User: The target is a peptidase A1 domain-containing protein from Opisthorchiidae.

Target sequence: MHSQGLITRRVFSFVFKRGGVDGTVIFGEFSKDQIRGRVHYVPLVHSSPTVTSWIVQVESITCEDGTSLVDNFSALLDTGSSRSYLPRILVDRLFSGVWAITSANGDIPCSAREEMPKLIVNLHRFHLSWLPKQYIVQLDTGLCQPGIQAIDPSVPVEAVLGLSFLRHSITVFDADSLRVGFAGIV

Starting antibody Fv, numbered sequentially along each chain: VH: QVQLLQGGAGLLKPSETLSLTCAVYGGLFKKLKLSWIRQPPGKGLEWIGEINAQGLTAYNPSLESRISISVDTSKNQVFLRVRFVTAADTAVYFCSGSYWDQETQSLVEIWGQGTMVTVSS VL: DIVMTQSPLSLPVTPGEPASISCRSSQSLEDFQGNTSFVWYLQKPGQAPHLLIYLVSKRASGVPGRFSGSGSGTDFTLKISRVEVEDVGVYYCMQYSPESDTFGQGTKLEIK

Predicted complex (target, then binder):
Amino acid sequence: MHSQGLITRRVFSFVFKRGGVDGTVIFGEFSKDQIRGRVHYVPLVHSSPTVTSWIVQVESITCEDGTSLVDNFSALLDTGSSRSYLPRILVDRLFSGVWAITSANGDIPCSAREEMPKLIVNLHRFHLSWLPKQYIVQLDTGLCQPGIQAIDPSVPVEAVLGLSFLRHSITVFDADSLRVGFAGIV
Amino acid sequence: QVQLLQGGAGLLKPSETLSLTCAVYGGLFKKLKLSWIRQPPGKGLEWIGEINAQGLTAYNPSLESRISISVDTSKNQVFLRVRFVTAADTAVYFCSGSYWDQETQSLVEIWGQGTMVTVSS
Amino acid sequence: DIVMTQSPLSLPVTPGEPASISCRSSQSLEDFQGNTSFVWYLQKPGQAPHLLIYLVSKRASGVPGRFSGSGSGTDFTLKISRVEVEDVGVYYCMQYSPESDTFGQGTKLEIK
Repeated sequence: MHSQGLITRRVFSFVFKRGGVDGTVIFGEFSKDQIRGRVHYVPLVHSSPTVTSWIVQVESITCEDGTSLVDNFSALLDTGSSRSYLPRILVDRLFSGVWAITSANGDIPCSAREEMPKLIVNLHRFHLSWLPKQYIVQLDTGLCQPGIQAIDPSVPVEAVLGLSFLRHSITVFDADSLRVGFAGIV
Repeated sequence: QVQLLQGGAGLLKPSETLSLTCAVYGGLFKKLKLSWIRQPPGKGLEWIGEINAQGLTAYNPSLESRISISVDTSKNQVFLRVRFVTAADTAVYFCSGSYWDQETQSLVEIWGQGTMVTVSS
Repeated sequence: DIVMTQSPLSLPVTPGEPASISCRSSQSLEDFQGNTSFVWYLQKPGQAPHLLIYLVSKRASGVPGRFSGSGSGTDFTLKISRVEVEDVGVYYCMQYSPESDTFGQGTKLEIK
């Protein structure tokens, strides 16, 4: 109840411990002890002071060698989604010809976590690395599945960046400044 | 070859609005990030701001209240407006654009020729 | 507000000799992933600036191998192993962040 006094600053953070599956929400300003380095902010798109949508512009997703897999789309940041849902062209280019990723069981060899490319998610004036060990999830069974799926065309957003992306940094949701920040996990 | 050509009036009185144009030729408009940079005579460079083809901007905080940068994608043009000019706004104004070139695996930056703007009393 | 401070501000050099320019930022430029958004520009007399070095140490296309960049955190250095007459001009360091870009004051390289 009294943590609600902090709501005059409409800021909260989603924090993961390194290697943890559970996220923690922190309201208001966070301690420097919980981050590594500074916070890097990008603006929200499709938001207003009265209606906040946690959507950012993704300028591109590229491989480390500069090869573009997809350009210019908006993405909803969704801490409630275990997977990320991205434009089909990216999914086809990233997983084409080698693996079965569309079935209900969609298993792929866990060796893919060592062989698939590092991705670069290019945002407004900032970029984030997305490693194969981060976007290929190992299940409790020991089997592996892609943490990226093609977005359903009926969904009213172009993409969703879920926990397969978000759990690898601290994400700051700033409704007052209409921006999202990214910081390193301690 | 991508080229940036600048236009706009170069002589202003105090309190007027500076308006400059940067036209992009030779393709790649949708991939460019365009910036405005100025240089007062005999002084260093100052970043004014940036815009991408989707219209997302970033502005120098010291100028933010007086500037706007906009894009007209139908004309492949970027515009700078600086309101309420003073003698301190006298400078050469540059536009620049950057993109990643996959063939060379490097960042490419292209600059306009510069426009001298003088604010007289 | 990240301030970039260059030294020296004036650098007379004899052709064929090495040159070194320092740039210090008021705070670390390294992000949490280890990337550093730092560039060097050269503005030759009467010209617009052009990109020399990006991401601390990567040469832009067409930049001769005698130019090299190094540094981390708050301290950065541009070196020219053997200065040539065409290297005359003003060298600027710059940082860029989501909020703003800021330039150093410039270092004027001149032939003695």

All structures and binding outcomes here are predicted, not measured.

Is the interaction likely to be reinforced by light-chain Pro98→Asp?

Expert: No, it is predicted to stay much as it is, so the starting design remains the baseline. Aspartate keeps the backbone hydrogen bond to target Arg125 but loses proline's packing against target Arg125 and Phe126, which suggests that this packing is dispensable.

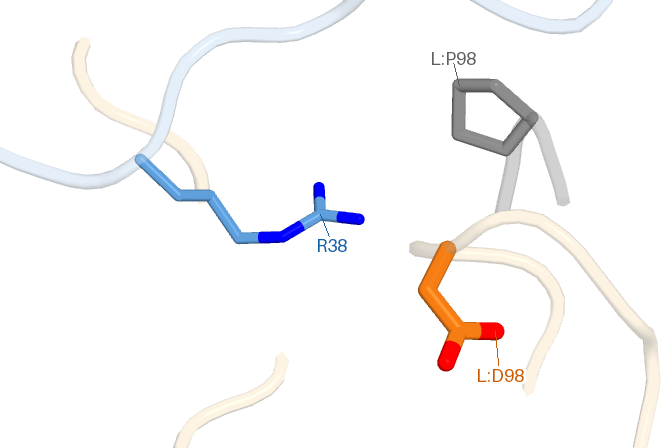
Light-chain Pro98→Asp near target Arg38, with the old binder overlaid on the new pose, the old side chain gray, the new one orange and target residues blue. The close-ups each come from a single predicted structure, whose polar contacts are dashed; some don't hold up in repeat predictions, and the text doesn't count them.

User: Is light-chain Gln33→Glu a gain or a loss for binding?

Expert: Neither, by prediction, and it is not kept. The similarly shaped glutamate still lies against target Leu128 and hydrogen-bonds to the target's Ser129 backbone. It trades a bond to the target's His127 backbone for one to the Ser129 side chain, apparently an even exchange.

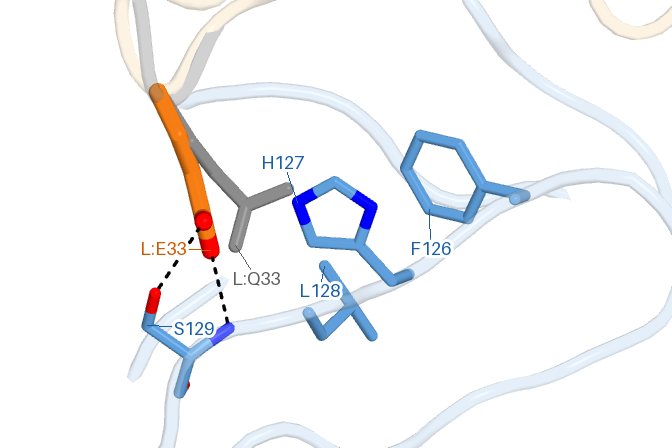
Light-chain Gln33→Glu beside target Phe126, His127, Leu128 and Ser129.

User: True or false: relative to the baseline, light-chain Asp101→Phe would favor binding.

Expert: False; it is predicted to disfavor binding strongly. Aspartate forms a salt bridge with target Arg125, which a bulky, uncharged ring cannot replace. That loss is a plausible cause, though the variant cannot be placed reliably on the target.

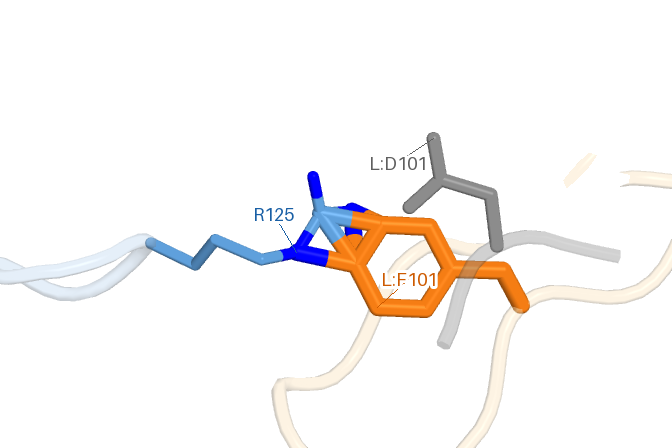
Light-chain Asp101→Phe with target Arg125.

User: Where does light-chain Phe32→Leu land relative to the baseline?

Expert: Far below it in predicted binding. Phenylalanine nestles among target His40, Phe126, Leu128, Ser169, Phe182, Ala183 and Gly184. No trustworthy binding arrangement emerges with leucine, which is also hydrophobic but probably lacks the broad, flat surface this pocket suits.

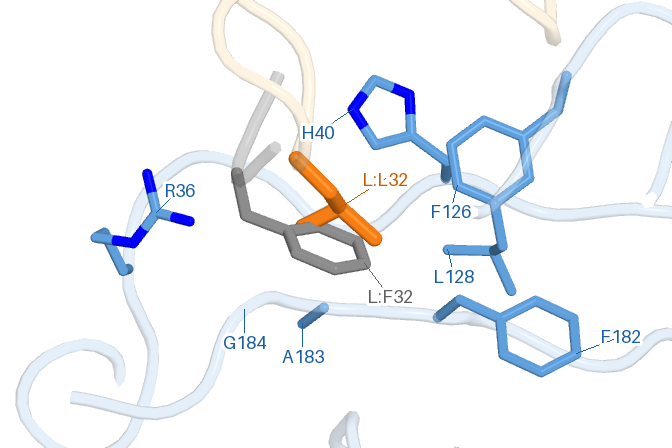
Light-chain Phe32→Leu among target Arg36, His40, Phe126, Leu128, Phe182, Ala183 and Gly184.

User: Rate light-chain Pro98→Gly for its effect on binding.

Expert: Neutral, the prediction suggests, so proline stays. Like aspartate, glycine gives up the ring's packing but preserves the backbone hydrogen bond to target Arg125. The main chain seems to do the essential work here.

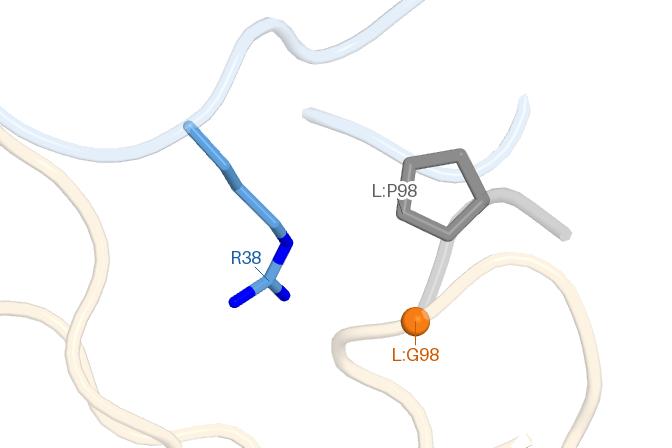
Light-chain Pro98→Gly near target Arg38, with the old binder overlaid on the new pose.

User: Are light-chain Asp31→Asn and Gln33→Phe together likely to reinforce the interaction?

Expert: No, they are predicted to undermine it severely. In the baseline, light-chain Asp31 rests against target His40 and Phe126, while light-chain Gln33 hydrogen-bonds to the target backbone at His127 and Ser129. A phenylalanine side chain cannot make such bonds, but the new contacts are uncertain, and neither replacement can be blamed alone.

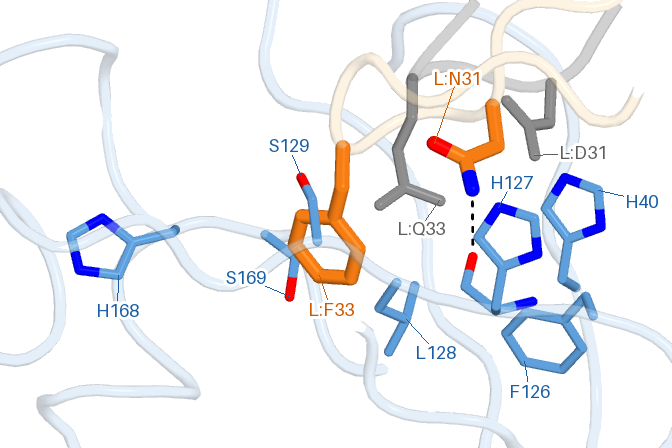
Light-chain Asp31→Asn and Gln33→Phe with target residues including His40, Phe126, His127 and Ser129.

User: Is heavy-chain Ala58→Pro with light-chain Ser100→Arg a gain or a loss?

Expert: A large predicted loss. The alanine packs against target Arg125, and the serine just grazes it. Proline might distort the heavy-chain loop, or the added arginine might repel target Arg125. With both changed and no dependable modelled complex, the cause stays open.

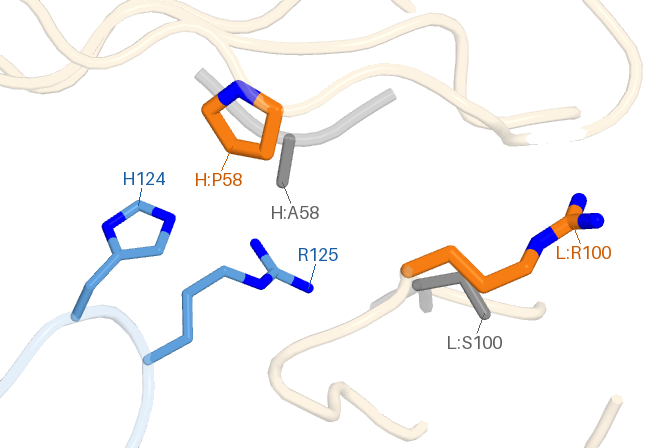
Heavy-chain Ala58→Pro and light-chain Ser100→Arg with target His124 and Arg125.

User: True or false: heavy-chain Asn52→Asp would favor binding.

Expert: False; predicted binding weakens, so asparagine stays. This CDR-H2 residue hydrogen-bonds to target Glu59. Aspartate instead puts a negative charge beside that carboxylate, probably turning attraction into repulsion. Heavy-chain Leu56 also loses contact with target Gln57.

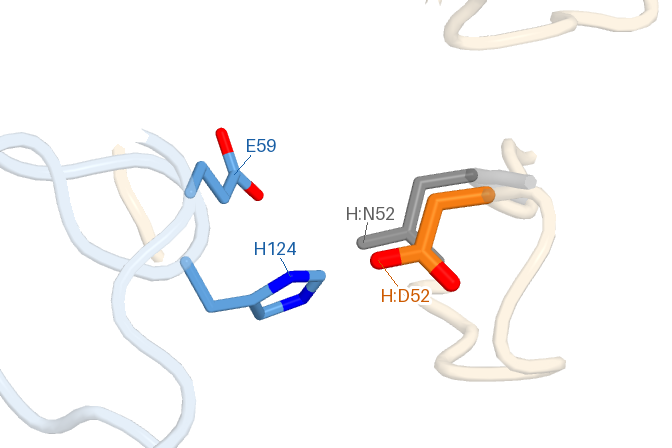
Heavy-chain Asn52→Asp with target Glu59 and His124.

User: Where does light-chain Tyr96→Val land against the baseline?

Expert: On par in the predictions, leaving the baseline unchanged. Both side chains only brush target Arg125, so the aromatic ring appears to add little to the interface.

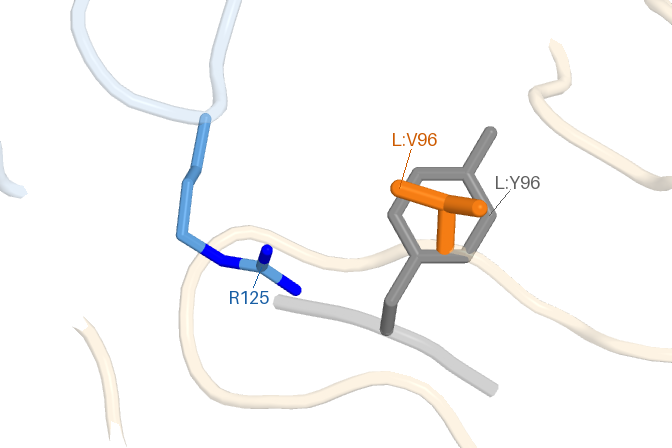
Light-chain Tyr96→Val near target Arg125.

User: Rate the design combining light-chain Ser97→Thr and Pro98→Asp.

Expert: Beneficial, by prediction, and it becomes the baseline. The backbone hydrogen bond from light-chain position 97 moves from target Arg125 to target His40, while light-chain Asp98 retains its own to Arg125. New backbone bonds link heavy-chain Thr57 to target His124 and light-chain Ser28 to target Arg38, although heavy-chain Lys33 loses its salt bridge with target Glu59.

Since aspartate alone is neutral, threonine seems to matter, by itself or in partnership. Its branched side chain may adjust how CDR-L3 sits.

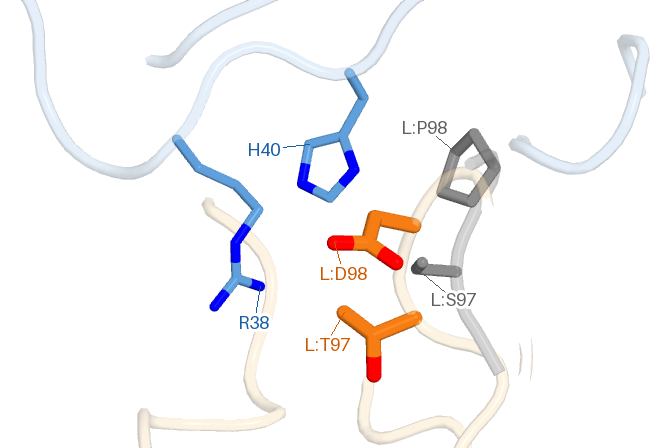
Light-chain Ser97→Thr and Pro98→Asp with target Arg38 and His40, the old binder overlaid on the new pose.

User: Is the interaction likely to be reinforced by heavy-chain Gln102→Glu with light-chain Thr97→Ser?

Expert: No, it is predicted to be undermined, and neither is kept. Glutamine hydrogen-bonds to the backbone of target Gly66, whereas glutamate bonds to that of target Ser68 and leans on target Thr67. The restored serine bonds to target Arg38 rather than His40. Undoing the threonine could explain the decline by itself, so glutamate is not necessarily harmful.

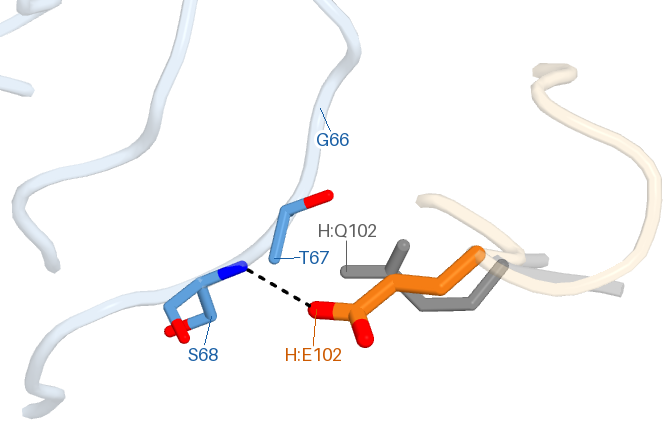
Heavy-chain Gln102→Glu beside target Gly66, Thr67 and Ser68.

User: Is light-chain Gln27→Ala with light-chain Asp101→Met a gain or a loss?

Expert: A steep loss in computed binding. Alanine removes a hydrogen bond to target Arg38, methionine removes the salt bridge to target Arg125, and the bound arrangement becomes uncertain. The earlier phenylalanine result points toward the missing salt bridge, though this pair does not isolate it.

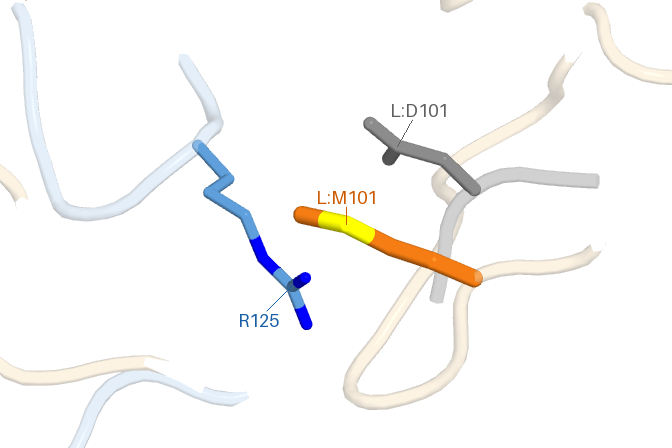
Light-chain Asp101→Met with target Arg125.

User: True or false: relative to the baseline, heavy-chain Gln105→Leu would favor binding.

Expert: True, as modelled, and leucine joins the baseline. Glutamine only skims target Asp65 and Gly66, whereas leucine packs against both. Heavy-chain Trp100 also gains a hydrogen bond to the target's Gly66 backbone. The nonpolar side chain may help CDR-H3 settle against this loop.

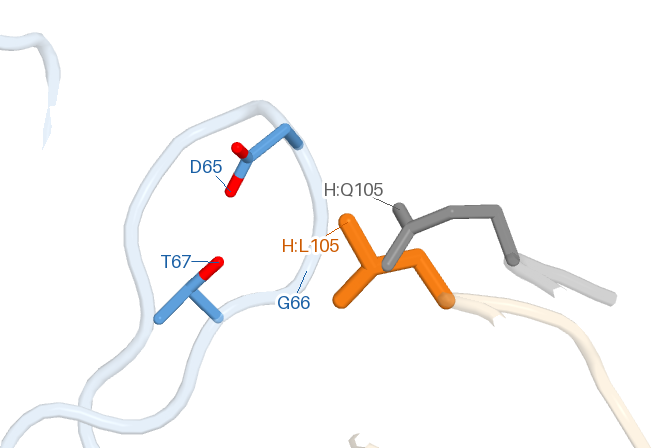
Heavy-chain Gln105→Leu beside target Asp65, Gly66 and Thr67.

User: Where does light-chain Tyr96→Gln land relative to that baseline?

Expert: Above it in predicted binding, so glutamine is carried forward. Neither residue touches the target consistently, so direct contacts do not explain the gain. Light-chain Ser100 acquires a backbone hydrogen bond to target Arg125, hinting at an indirect effect on the loop. Valine is neutral in the starting design, so merely removing the ring may not suffice.

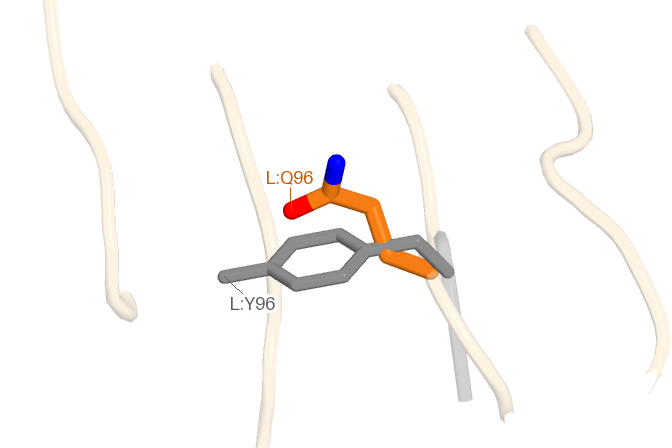
Light-chain Tyr96→Gln, with no target residue near enough to draw.

User: Rate heavy-chain Thr57→Ile together with light-chain Asp98→Ser.

Expert: Most likely neutral, by prediction, so neither is adopted. Threonine and isoleucine both make only glancing contact with target His124. In this baseline, light-chain Asp98 has a salt bridge to target Arg38 and a hydrogen bond to the target's Tyr41 backbone. Serine loses these but keeps the bonds to target His40 and Arg125. Light-chain Gln27 gains a bond to target Arg38, perhaps compensating.

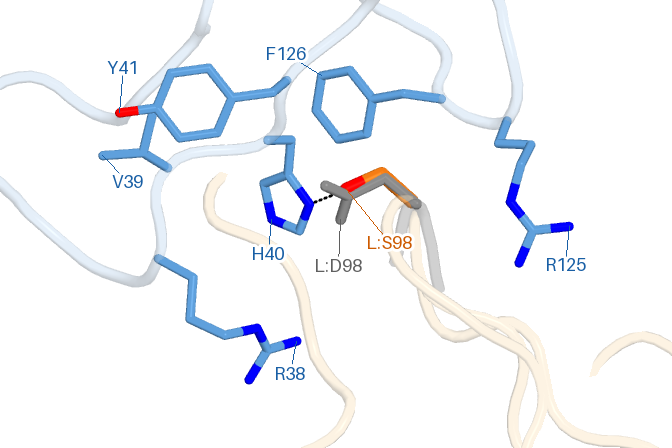
Light-chain Asp98→Ser with target Arg38, Val39, His40, Tyr41, Arg125 and Phe126.

User: Which design is best overall?

Expert: The one carrying heavy-chain Gln105→Leu and light-chain Tyr96→Gln, Ser97→Thr and Pro98→Asp. It is predicted to bind far better than the start, with a confidently modelled interface.

Its sequence: VH: QVQLLQGGAGLLKPSETLSLTCAVYGGLFKKLKLSWIRQPPGKGLEWIGEINAQGLTAYNPSLESRISISVDTSKNQVFLRVRFVTAADTAVYFCSGSYWDQETLSLVEIWGQGTMVTVSS VL: DIVMTQSPLSLPVTPGEPASISCRSSQSLEDFQGNTSFVWYLQKPGQAPHLLIYLVSKRASGVPGRFSGSGSGTDFTLKISRVEVEDVGVYYCMQQTDESDTFGQGTKLEIK

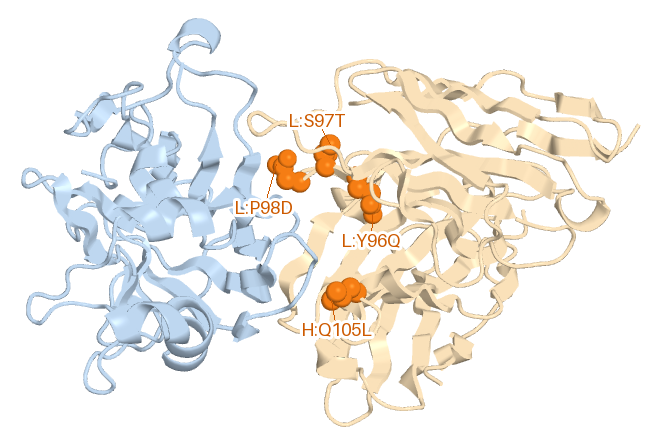
The whole final complex, with the target pale blue, the binder pale orange and side chains that differ from the start as orange spheres.

User: What does this target want from a binder?

Expert: The predictions favor acidic partners for target Arg125, supplied by light-chain Asp101 and heavy-chain Glu50, and an aromatic ring at light-chain position 32 in the pocket around target Phe126, Leu128 and Phe182. They also favor a neutral hydrogen-bond donor at heavy-chain position 52, facing target Glu59.

Around those anchors, they favor leucine at heavy-chain position 105 against the target's Asp65 to Thr67 loop, and light-chain Gln96 and Thr97, alongside Asp98, which probably act through loop shape. Light-chain position 98 tolerates several small residues, and light-chain position 33 accepts glutamine or glutamate.

They argue against making light-chain Asp101 hydrophobic, shrinking light-chain Phe32 to leucine, or placing an acid beside target Glu59. Two pairs are also disfavored, with the blame unresolved: light-chain Asn31 with Phe33, and heavy-chain Pro58 with light-chain Arg100.